# Shaping a nanobody against a KTSC domain surface

The surface covered by this nanobody, on a KTSC domain-containing protein from *Paraburkholderia eburnea*, consists mainly of two short loops, with adjoining strand residues and a tyrosine from a helix. It is chemically mixed: arginines and an aspartate lie beside a hydrophobic group of isoleucine, phenylalanine and tyrosine.

Target sequence: MTMTPVVSRIFAEIGYDPATRQMKVRFRDGRVHIHRRVPAFVYERFIESPRKYAYYQSKVERHYPAGYHEAEDHLED

Starting nanobody (VHH): QVQLQESGGGLVQPGGSLRLSCAASGTDADLDSMGWYRQAPGKERELVASILGENLIYYAESVEGRFTISRDNVKNTLYLQMNSLKPEDTAMYYCRDFFSDSWGQGTQVTVSS

Structure prediction before any mutation:
């Protein structure tokens, strides 16, 4: 899954796989959420949103809550 | 470049409290996404608590209800109030600024009888 860096105080990068309909969200603190069964248009609007955290809460977390957390290489010092 | 200096660590008995501070300098920019990590001997560094943006706060399950993260934007200082300390909280504690990806040098917390 290709992750796209974003300009946000809360999110570091967001990725989407249209074949599996999974969306991965990495927060600035390194936490990772994976959202399943996410329609492509929800991801596309999320990436384009100027208020990403408000969008995330109202459209992503509410309707496609994260199933589990993955911690990936965010502590690489 | 942002410089971070932790303080407030020390030796404390189980059940005790400590307050860690992380003073930030080297920039006039507001540091609004910061967190505390810890590393015990033989373990990987782990996220303990964070503030993202204005008020999105996270705590690791192992410290929730016992630790409180806060920030003083006037002093550019991040705090970690640690109550009800346990021996498993023994670690080097590090402050991190997520925007600049800067780390402090750490402050040791030791919880022992």
């Amino acid at each position: 899954m290709t992750m796209t860096p974003v300009v946000s105080r809360i999110f570091a990068e967001i990725g989407y796989d249209p074949a599996t309909r999974q969306m991965k969200v990495r927060f600035r603190d390194g936490r990772v959420h994976i959202h399943r069964r996410v329609p492509a248009f929800v991801y596309e609007r999320f990436i384009e949103s100027p208020r990403k955290y408000a969008y995330y809460q109202s459209k992503v977390e509410r309707h496609y809550p994260a199933g589990y957390h993955e911690a990936e290489d965010h502590l690489e010092d | 470049q942002v410089q971070l200096q932790e303080s407030g660590g020390g030796l404390v008995q189980p059940g005790g409290s400590l307050r860690l501070s992380c003073a930030a300098s080297g920039t006039d920019a507001d540091l609004d996404s910061m967190g505390w990590y810890r590393q015990a001997p033989g373990k990987e560094r782990e996220l303990v608590a964070s503030i993202l943006g204005e008020n999105l706060i996270y705590y690791a399950e192992s410290v929730e209800g016992r630790f409180t993260i806060s920030r003083d934007n006037v002093k550019n200082t991040l705090y970690l109030q640690m109550n009800s300390l346990k021996p498993e909280d023994t670690a080097m504690y590090y402050c991190r600024d997520f925007f600049s990806d800067s780390w402090g040098q750490g402050t040791q917390v030791t919880v022992s009888s």

Residues are numbered sequentially along each chain, not by an antibody scheme. All structures and changes in binding described here are predictions, and none has been measured.

In the starting model, the binder's CDR1 meets target R9 through D32 and S33. In CDR2, S50 hydrogen-bonds to target D29, L52 and L56 cover the hydrophobic group of target I10, F27 and Y53, and Y58 lies against target R31. F98 in CDR3 rests on target R28 and D29. From the framework, Y37 hydrogen-bonds to the backbone of target D29, while L47 contacts target D29 and R31. Each round mutates the parent sequence, meaning the best design up to that point.

## The CDRs around the target's two loops

Round 1 introduces L52->M/G53->S in CDR2, and the variant is expected to bind about as well as the parent sequence. M52 keeps the leucine's contacts with target I10 and F27 but not D29, while S53 settles against target R9 and I10, which glycine only grazes. Binder E54 gains contact with target Y53. In CDR1, D32 and S33 release target R9, and D30 takes over the salt bridge. These gains and losses appear to balance, and neither mutation is kept.

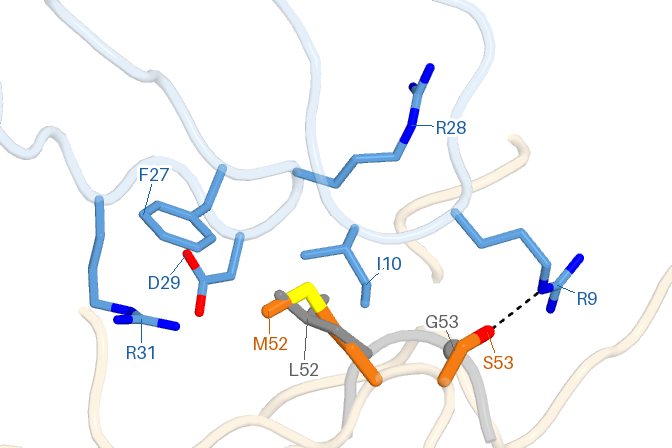
L52->M/G53->S near target R9, I10, F27 and D29, with old side chains in gray, new ones in orange and target residues in blue. Each close-up shows one of several predicted models, with close polar atoms joined by dashes; some don't hold up in repeat predictions, and the text doesn't count them.

Round 2 alters all three CDRs with S33->P/G53->F/R96->L, giving what is expected to be a weaker binder. The variant cannot be placed reliably on the target. Proline lacks the serine's means of donating a hydrogen bond to the backbone of target R9, and phenylalanine may crowd target R9 and I10. Binder R96 has no persistent target contact in this parent sequence. Responsibility cannot be assigned among the three, and all are dropped.

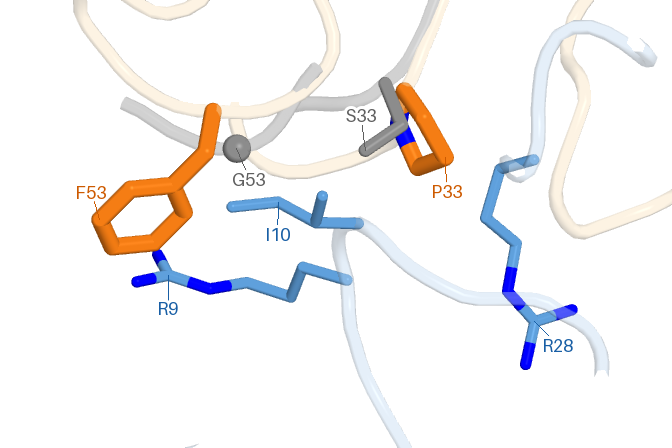
G53->F and S33->P beside target R9, I10 and R28, with the variant overlaid on the parent's pose.

With D32->P/S33->A/F99->I, the design of round 3 is expected to be a stronger binder. In CDR1, P32 still lies against target R9 but gives up the salt bridge, and A33 loses the backbone hydrogen bond, only brushing target R9 and R28. In CDR3, I99 contacts target R28, whereas phenylalanine had no lasting partner. Nonpolar packing along the arginine side chains, perhaps helped by a stiffer CDR1, may outweigh the lost polar bonds. The three mutations enter the parent sequence together.

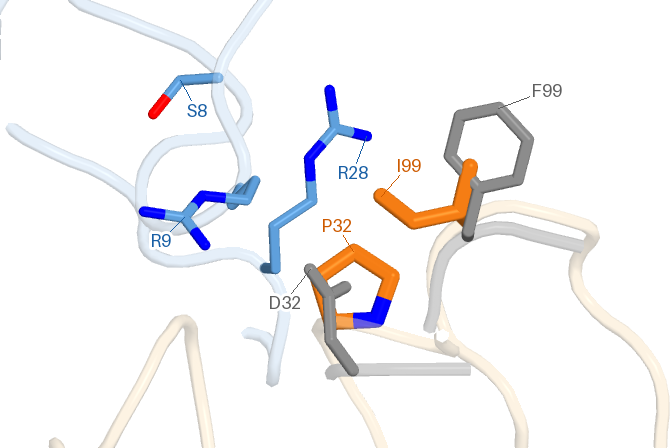
D32->P and F99->I with target S8, R9 and R28.

## CDR2, target R31 and the hydrophobic group

Round 4 combines A33->D/G53->F/Y58->W, and a much weaker binder is expected. No dependable binding geometry emerges. All three side chains grow: A33 and G53 only skim the target around R9, and Y58 already fits against target R31. Crowding is plausible, as is a cost for burying the new charge, but neither is isolated. The parent sequence stands.

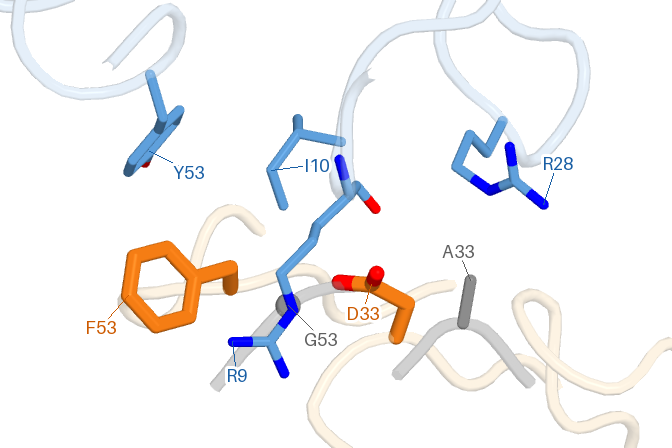
G53->F and A33->D with target R9, I10, R28 and Y53.

Y58->E alone, in round 5, is expected to make a much weaker binder and is discarded. The tyrosine lies against target R31, while the glutamate variant has no well-defined position on the target. Although an acid might seem a natural partner for arginine, the result suggests that this site depends on the broad surface of a ring, against which the flat guanidinium group can rest.

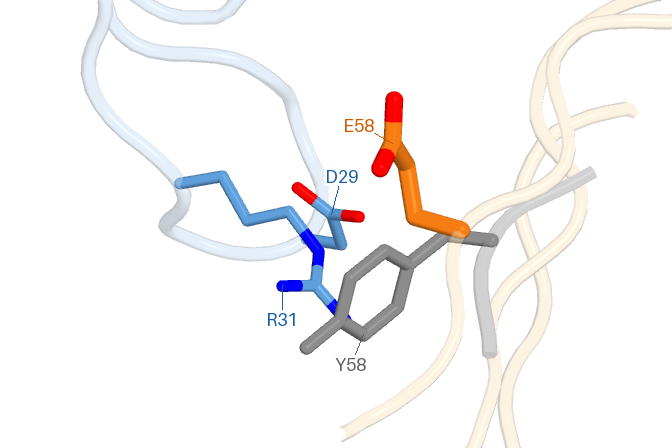
Y58->E beside target D29 and R31.

Round 6 brings L52->H/E54->W into CDR2, and this variant too is expected to be a much weaker binder. In the parent sequence, L52 touches target I10, F27, R28 and D29, spanning both loops, whereas E54 hardly reaches target R9. The new contacts cannot be modelled with confidence. A polar histidine probably suits the leucine's partly hydrophobic seat poorly, though the bulky tryptophan may contribute. Neither is retained.

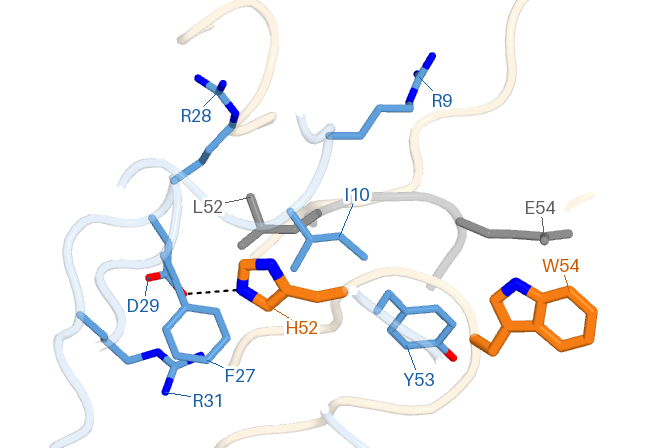
L52->H/E54->W amid target R9, I10, F27, R28 and D29.

## The approach to target R28 and D29

The mutations of round 7 are P32->E/F98->G, and the result is expected to be a stronger binder. E32 contacts target R9 as proline did, without a salt bridge. G98 gives up the phenylalanine's packing against target R28 and D29, keeping only a glancing contact with R28, and binder L56 loses target F27. However, binder R96 now hydrogen-bonds to the backbone of target R28. Removing the ring may give CDR3 the room or flexibility to form this bond. Both mutations are carried forward.

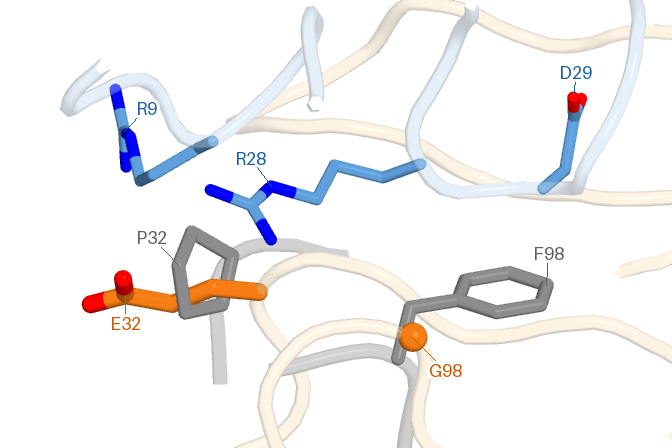
F98->G and P32->E with target R9, R28 and D29.

Round 8 tests S50->G in CDR2, which is expected to yield a much weaker binder. Serine both touches target D29 and hydrogen-bonds to it, and without this side chain the model finds no reliable complex. A small hydroxyl seems valuable here, probably because a carboxylate covered by the binder needs a polar partner in place of water. S50 stays.

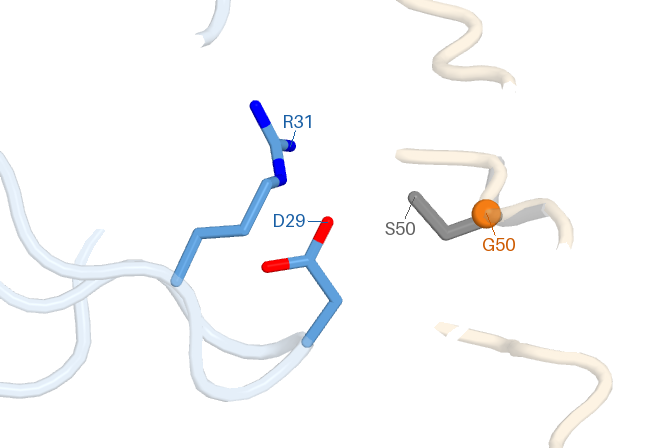
S50->G near target D29 and R31, superimposed on the parent's pose.

## Along CDR2 and across to CDR3

Round 9 applies Y58->E to the current parent sequence, and again the expectation is a much weaker binder. With the ring against target R31 removed, the nanobody's placement becomes uncertain. The same result in two backgrounds supports the inference that a complementary charge cannot replace this packing, and tyrosine remains.

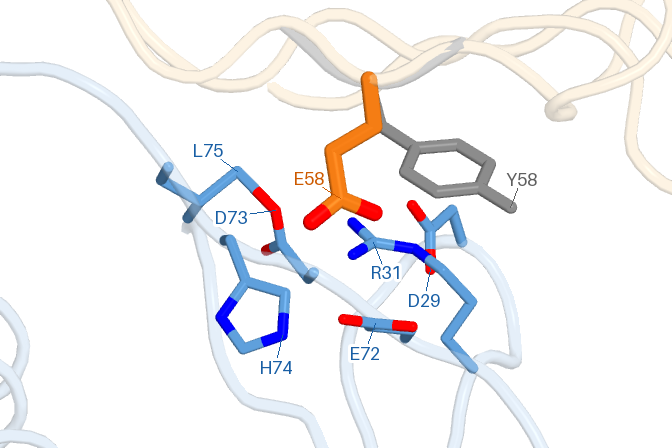
Y58->E overlaid on the parent's pose, with target D29, R31 and E72 to L75.

In round 10, G53->H produces a design expected to be a weaker binder. Histidine presses against target R9 and I10, where glycine makes only faint contact, but binder L52 loses its contact with target R28. Filling this space may displace the neighbouring leucine, so added contact need not be a net gain. The parent sequence keeps glycine.

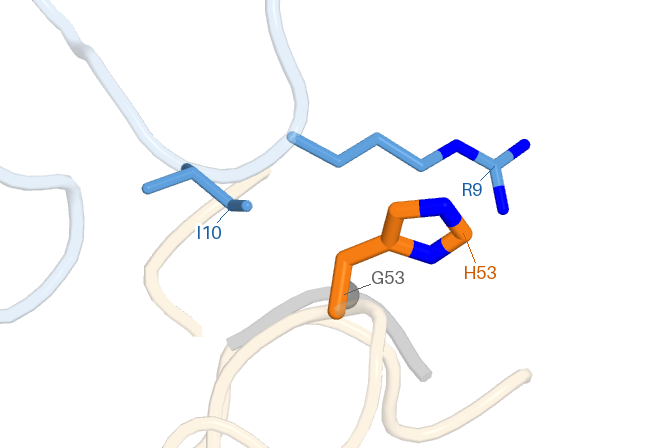
G53->H beside target R9 and I10.

S50->L follows in round 11 and is expected to give a much weaker binder. Leucine cannot supply the serine's hydrogen bond to target D29, and the variant adopts no trustworthy orientation. A larger, nonpolar group beside the carboxylate probably leaves it both crowded and unsatisfied. The mutation is set aside.

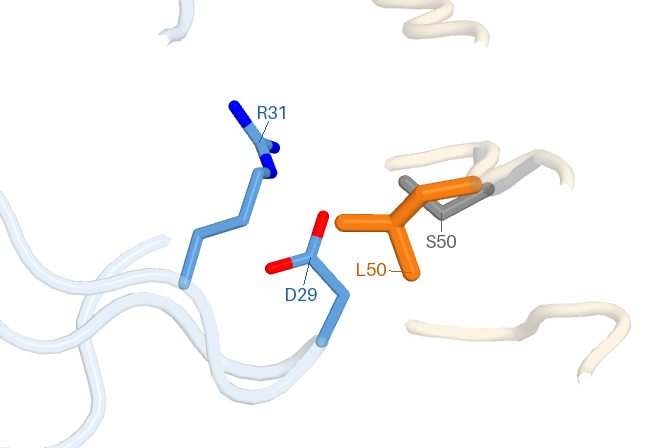
S50->L near target D29 and R31, shown in the parent's pose.

Round 12 pairs S50->T/G98->I, for another design expected to be a much weaker binder. Its contacts are unresolved. Threonine retains a hydroxyl, but its extra methyl group could disturb the fit to target D29. Isoleucine returns bulk near target R28, where it could obstruct the hydrogen bond from binder R96. Either mutation might be responsible, so threonine is not excluded on its own, but the pair is rejected.

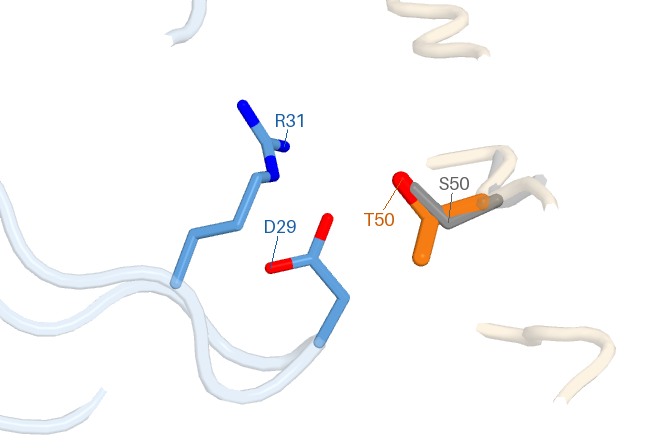
S50->T beside target D29 and R31, laid over the parent's pose.

A much weaker binder is also expected from R96->L, the sole mutation of round 13. Leucine in this CDR3 position cannot reproduce the arginine side chain's reach or hydrogen bonding, and no convincing complex is obtained. This suggests that the bond to the backbone of target R28, present since round 7, matters, although arginine may also support the shape of CDR3. R96 is preserved.

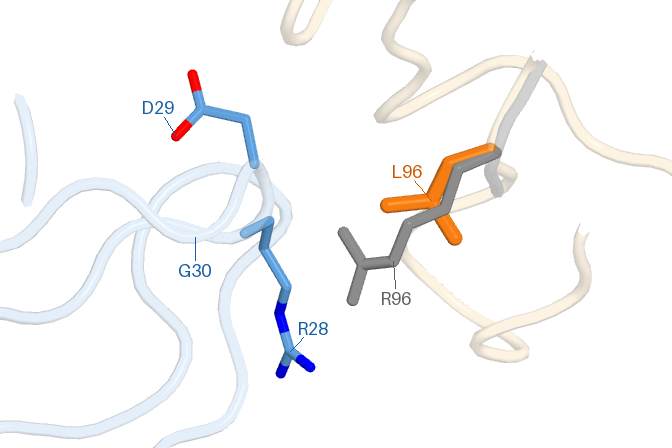
R96->L with target R28, D29 and G30, superimposed on the parent's pose.

## Target R9 and the flanks of the site

Round 14 makes E32->P in CDR1, and the variant is expected to be a stronger binder. Both residues lie against target R9, but with proline present, binder D30 forms a salt bridge to that arginine. Proline may restrain the loop so that the aspartate faces its partner, or removing a nearby negative charge may help. The variant becomes the parent sequence. Because it reverses one mutation of round 7, it also points to F98->G as the source of that earlier gain.

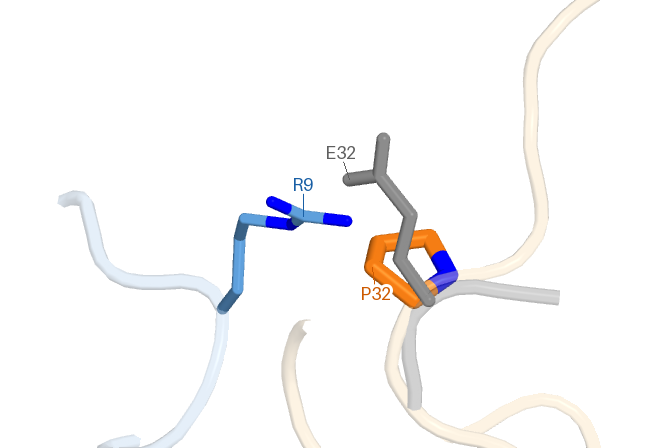
E32->P next to target R9.

In round 15, L56->V/Y58->H/I99->K is expected to produce a weaker binder. V56 retains the leucine's contacts with target I10 and Y53, and H58 still meets target R31, though both offer less surface. K99 loses the isoleucine's contact with target R28, plausibly through repulsion between positive charges. That is the most visible loss, but its share of the outcome is unknown. None of the three is adopted.

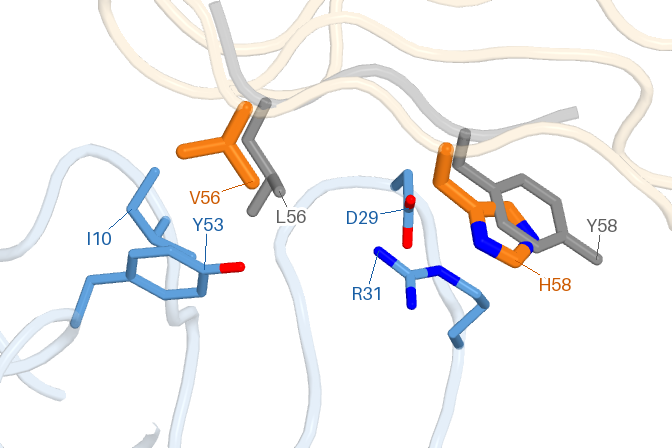
L56->V and Y58->H with target I10, D29, R31 and Y53.

## CDR2 and CDR3 against the target loops

Round 16 substitutes G53->N, and the design is expected to be a much weaker binder. Glycine lightly touches target R9 and I10, and asparagine brushes only I10. So small a change in contacts does not explain so large an effect. Glycine stays in the parent sequence.

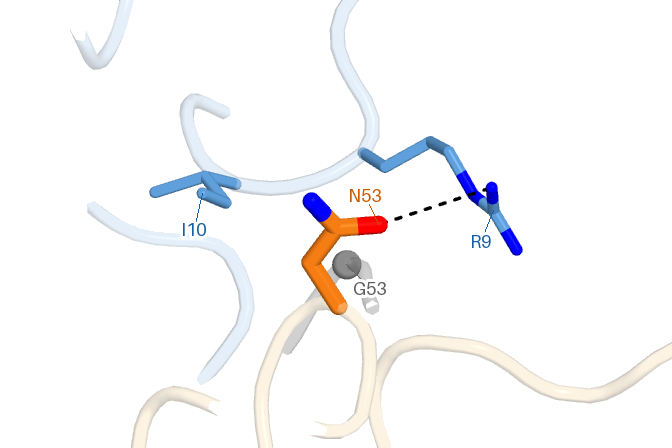
G53->N near target R9 and I10.

For L52->R/G53->W/G98->E in round 17, the expectation is a much weaker binder. The model cannot settle on a bound arrangement. Arginine puts a charge where leucine covers target I10 and F27, while tryptophan and glutamate add bulk where glycines skirt the target's loops. Any of these could disrupt the fit, and none is taken forward.

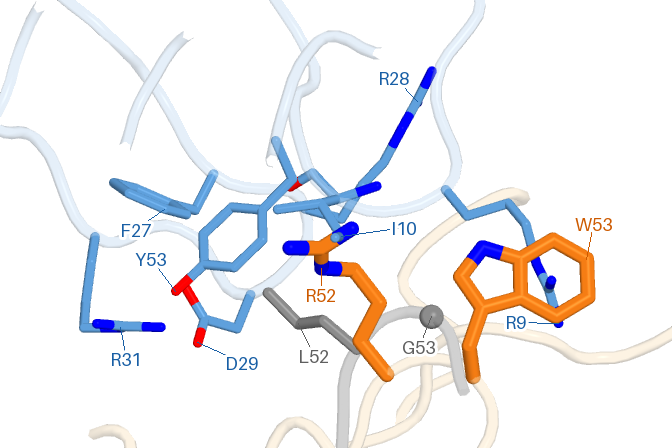
L52->R and G53->W in the parent's pose, with target R9, I10, F27, R28 and D29.

Round 18 repeats R96->L, now with proline at binder position 32, and a much weaker binder is once more expected. The arginine that bonds to the backbone of target R28 is gone, and the placement is again unreliable. The salt bridge gained in CDR1 apparently cannot compensate, so the parent sequence is unchanged.

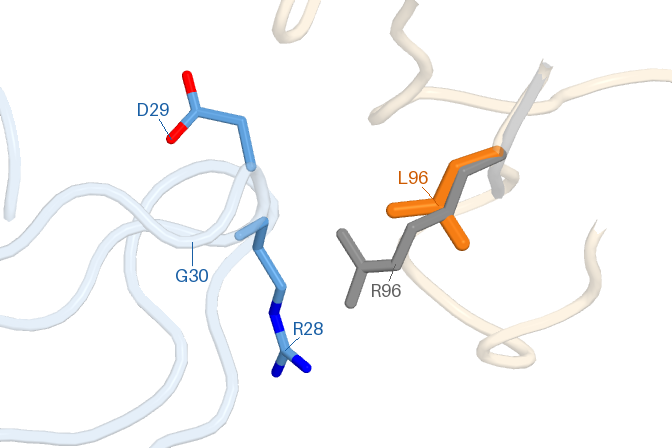
R96->L beside target R28, D29 and G30, overlaid on the parent's pose.

## The interface as a whole

The best design is that of round 14, which differs from the start by D32->P/S33->A/F98->G/F99->I. It is expected to be a much stronger binder than the starting nanobody, and its interface is predicted with moderate confidence.

Final sequence: QVQLQESGGGLVQPGGSLRLSCAASGTDADLPAMGWYRQAPGKERELVASILGENLIYYAESVEGRFTISRDNVKNTLYLQMNSLKPEDTAMYYCRDGISDSWGQGTQVTVSS

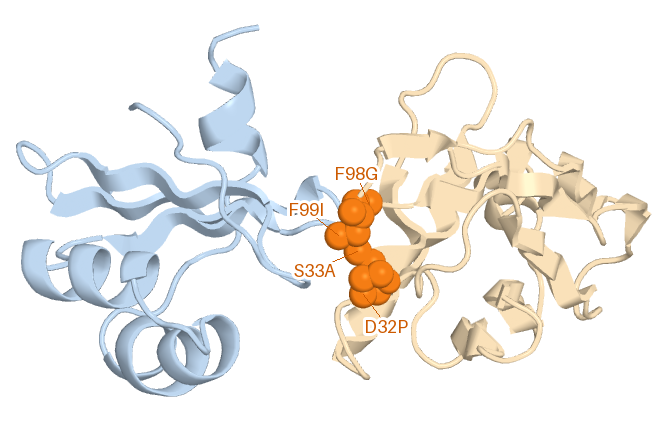
The final complex, with the target in pale blue, the binder in pale orange and side chains that differ from the start as orange spheres.

The predictions favor a binder that offers hydrogen bonds to the target's R28–D29 loop and surrounds them with packing. Binder S50 supplies a small hydroxyl for target D29, and R96 a long donor for the backbone of target R28. Framework Y37 and L47 also engage target D29, though neither is varied. A hydrophobic L52 spans the loops, L56 covers target I10 and Y53, and an aromatic Y58 lies against target R31. At the edges, nonpolar P32, A33 and I99 rest on target R9 or R28, leaving binder D30 to form the salt bridge with target R9.

The predictions also favor leaving space. Glycine is preferred to phenylalanine at binder position 98 and to histidine or asparagine at 53, where serine is tolerated alongside L52->M. They disfavor removing the hydroxyl at 50, exchanging the ring at 58 for an acid, or replacing R96 with leucine. Polar or charged residues at 52 and lysine at 99 also look unpromising, although they appear only in combinations. Despite its arginines, this surface seems to reward close fit and well-placed hydrogen bonds more than added negative charge.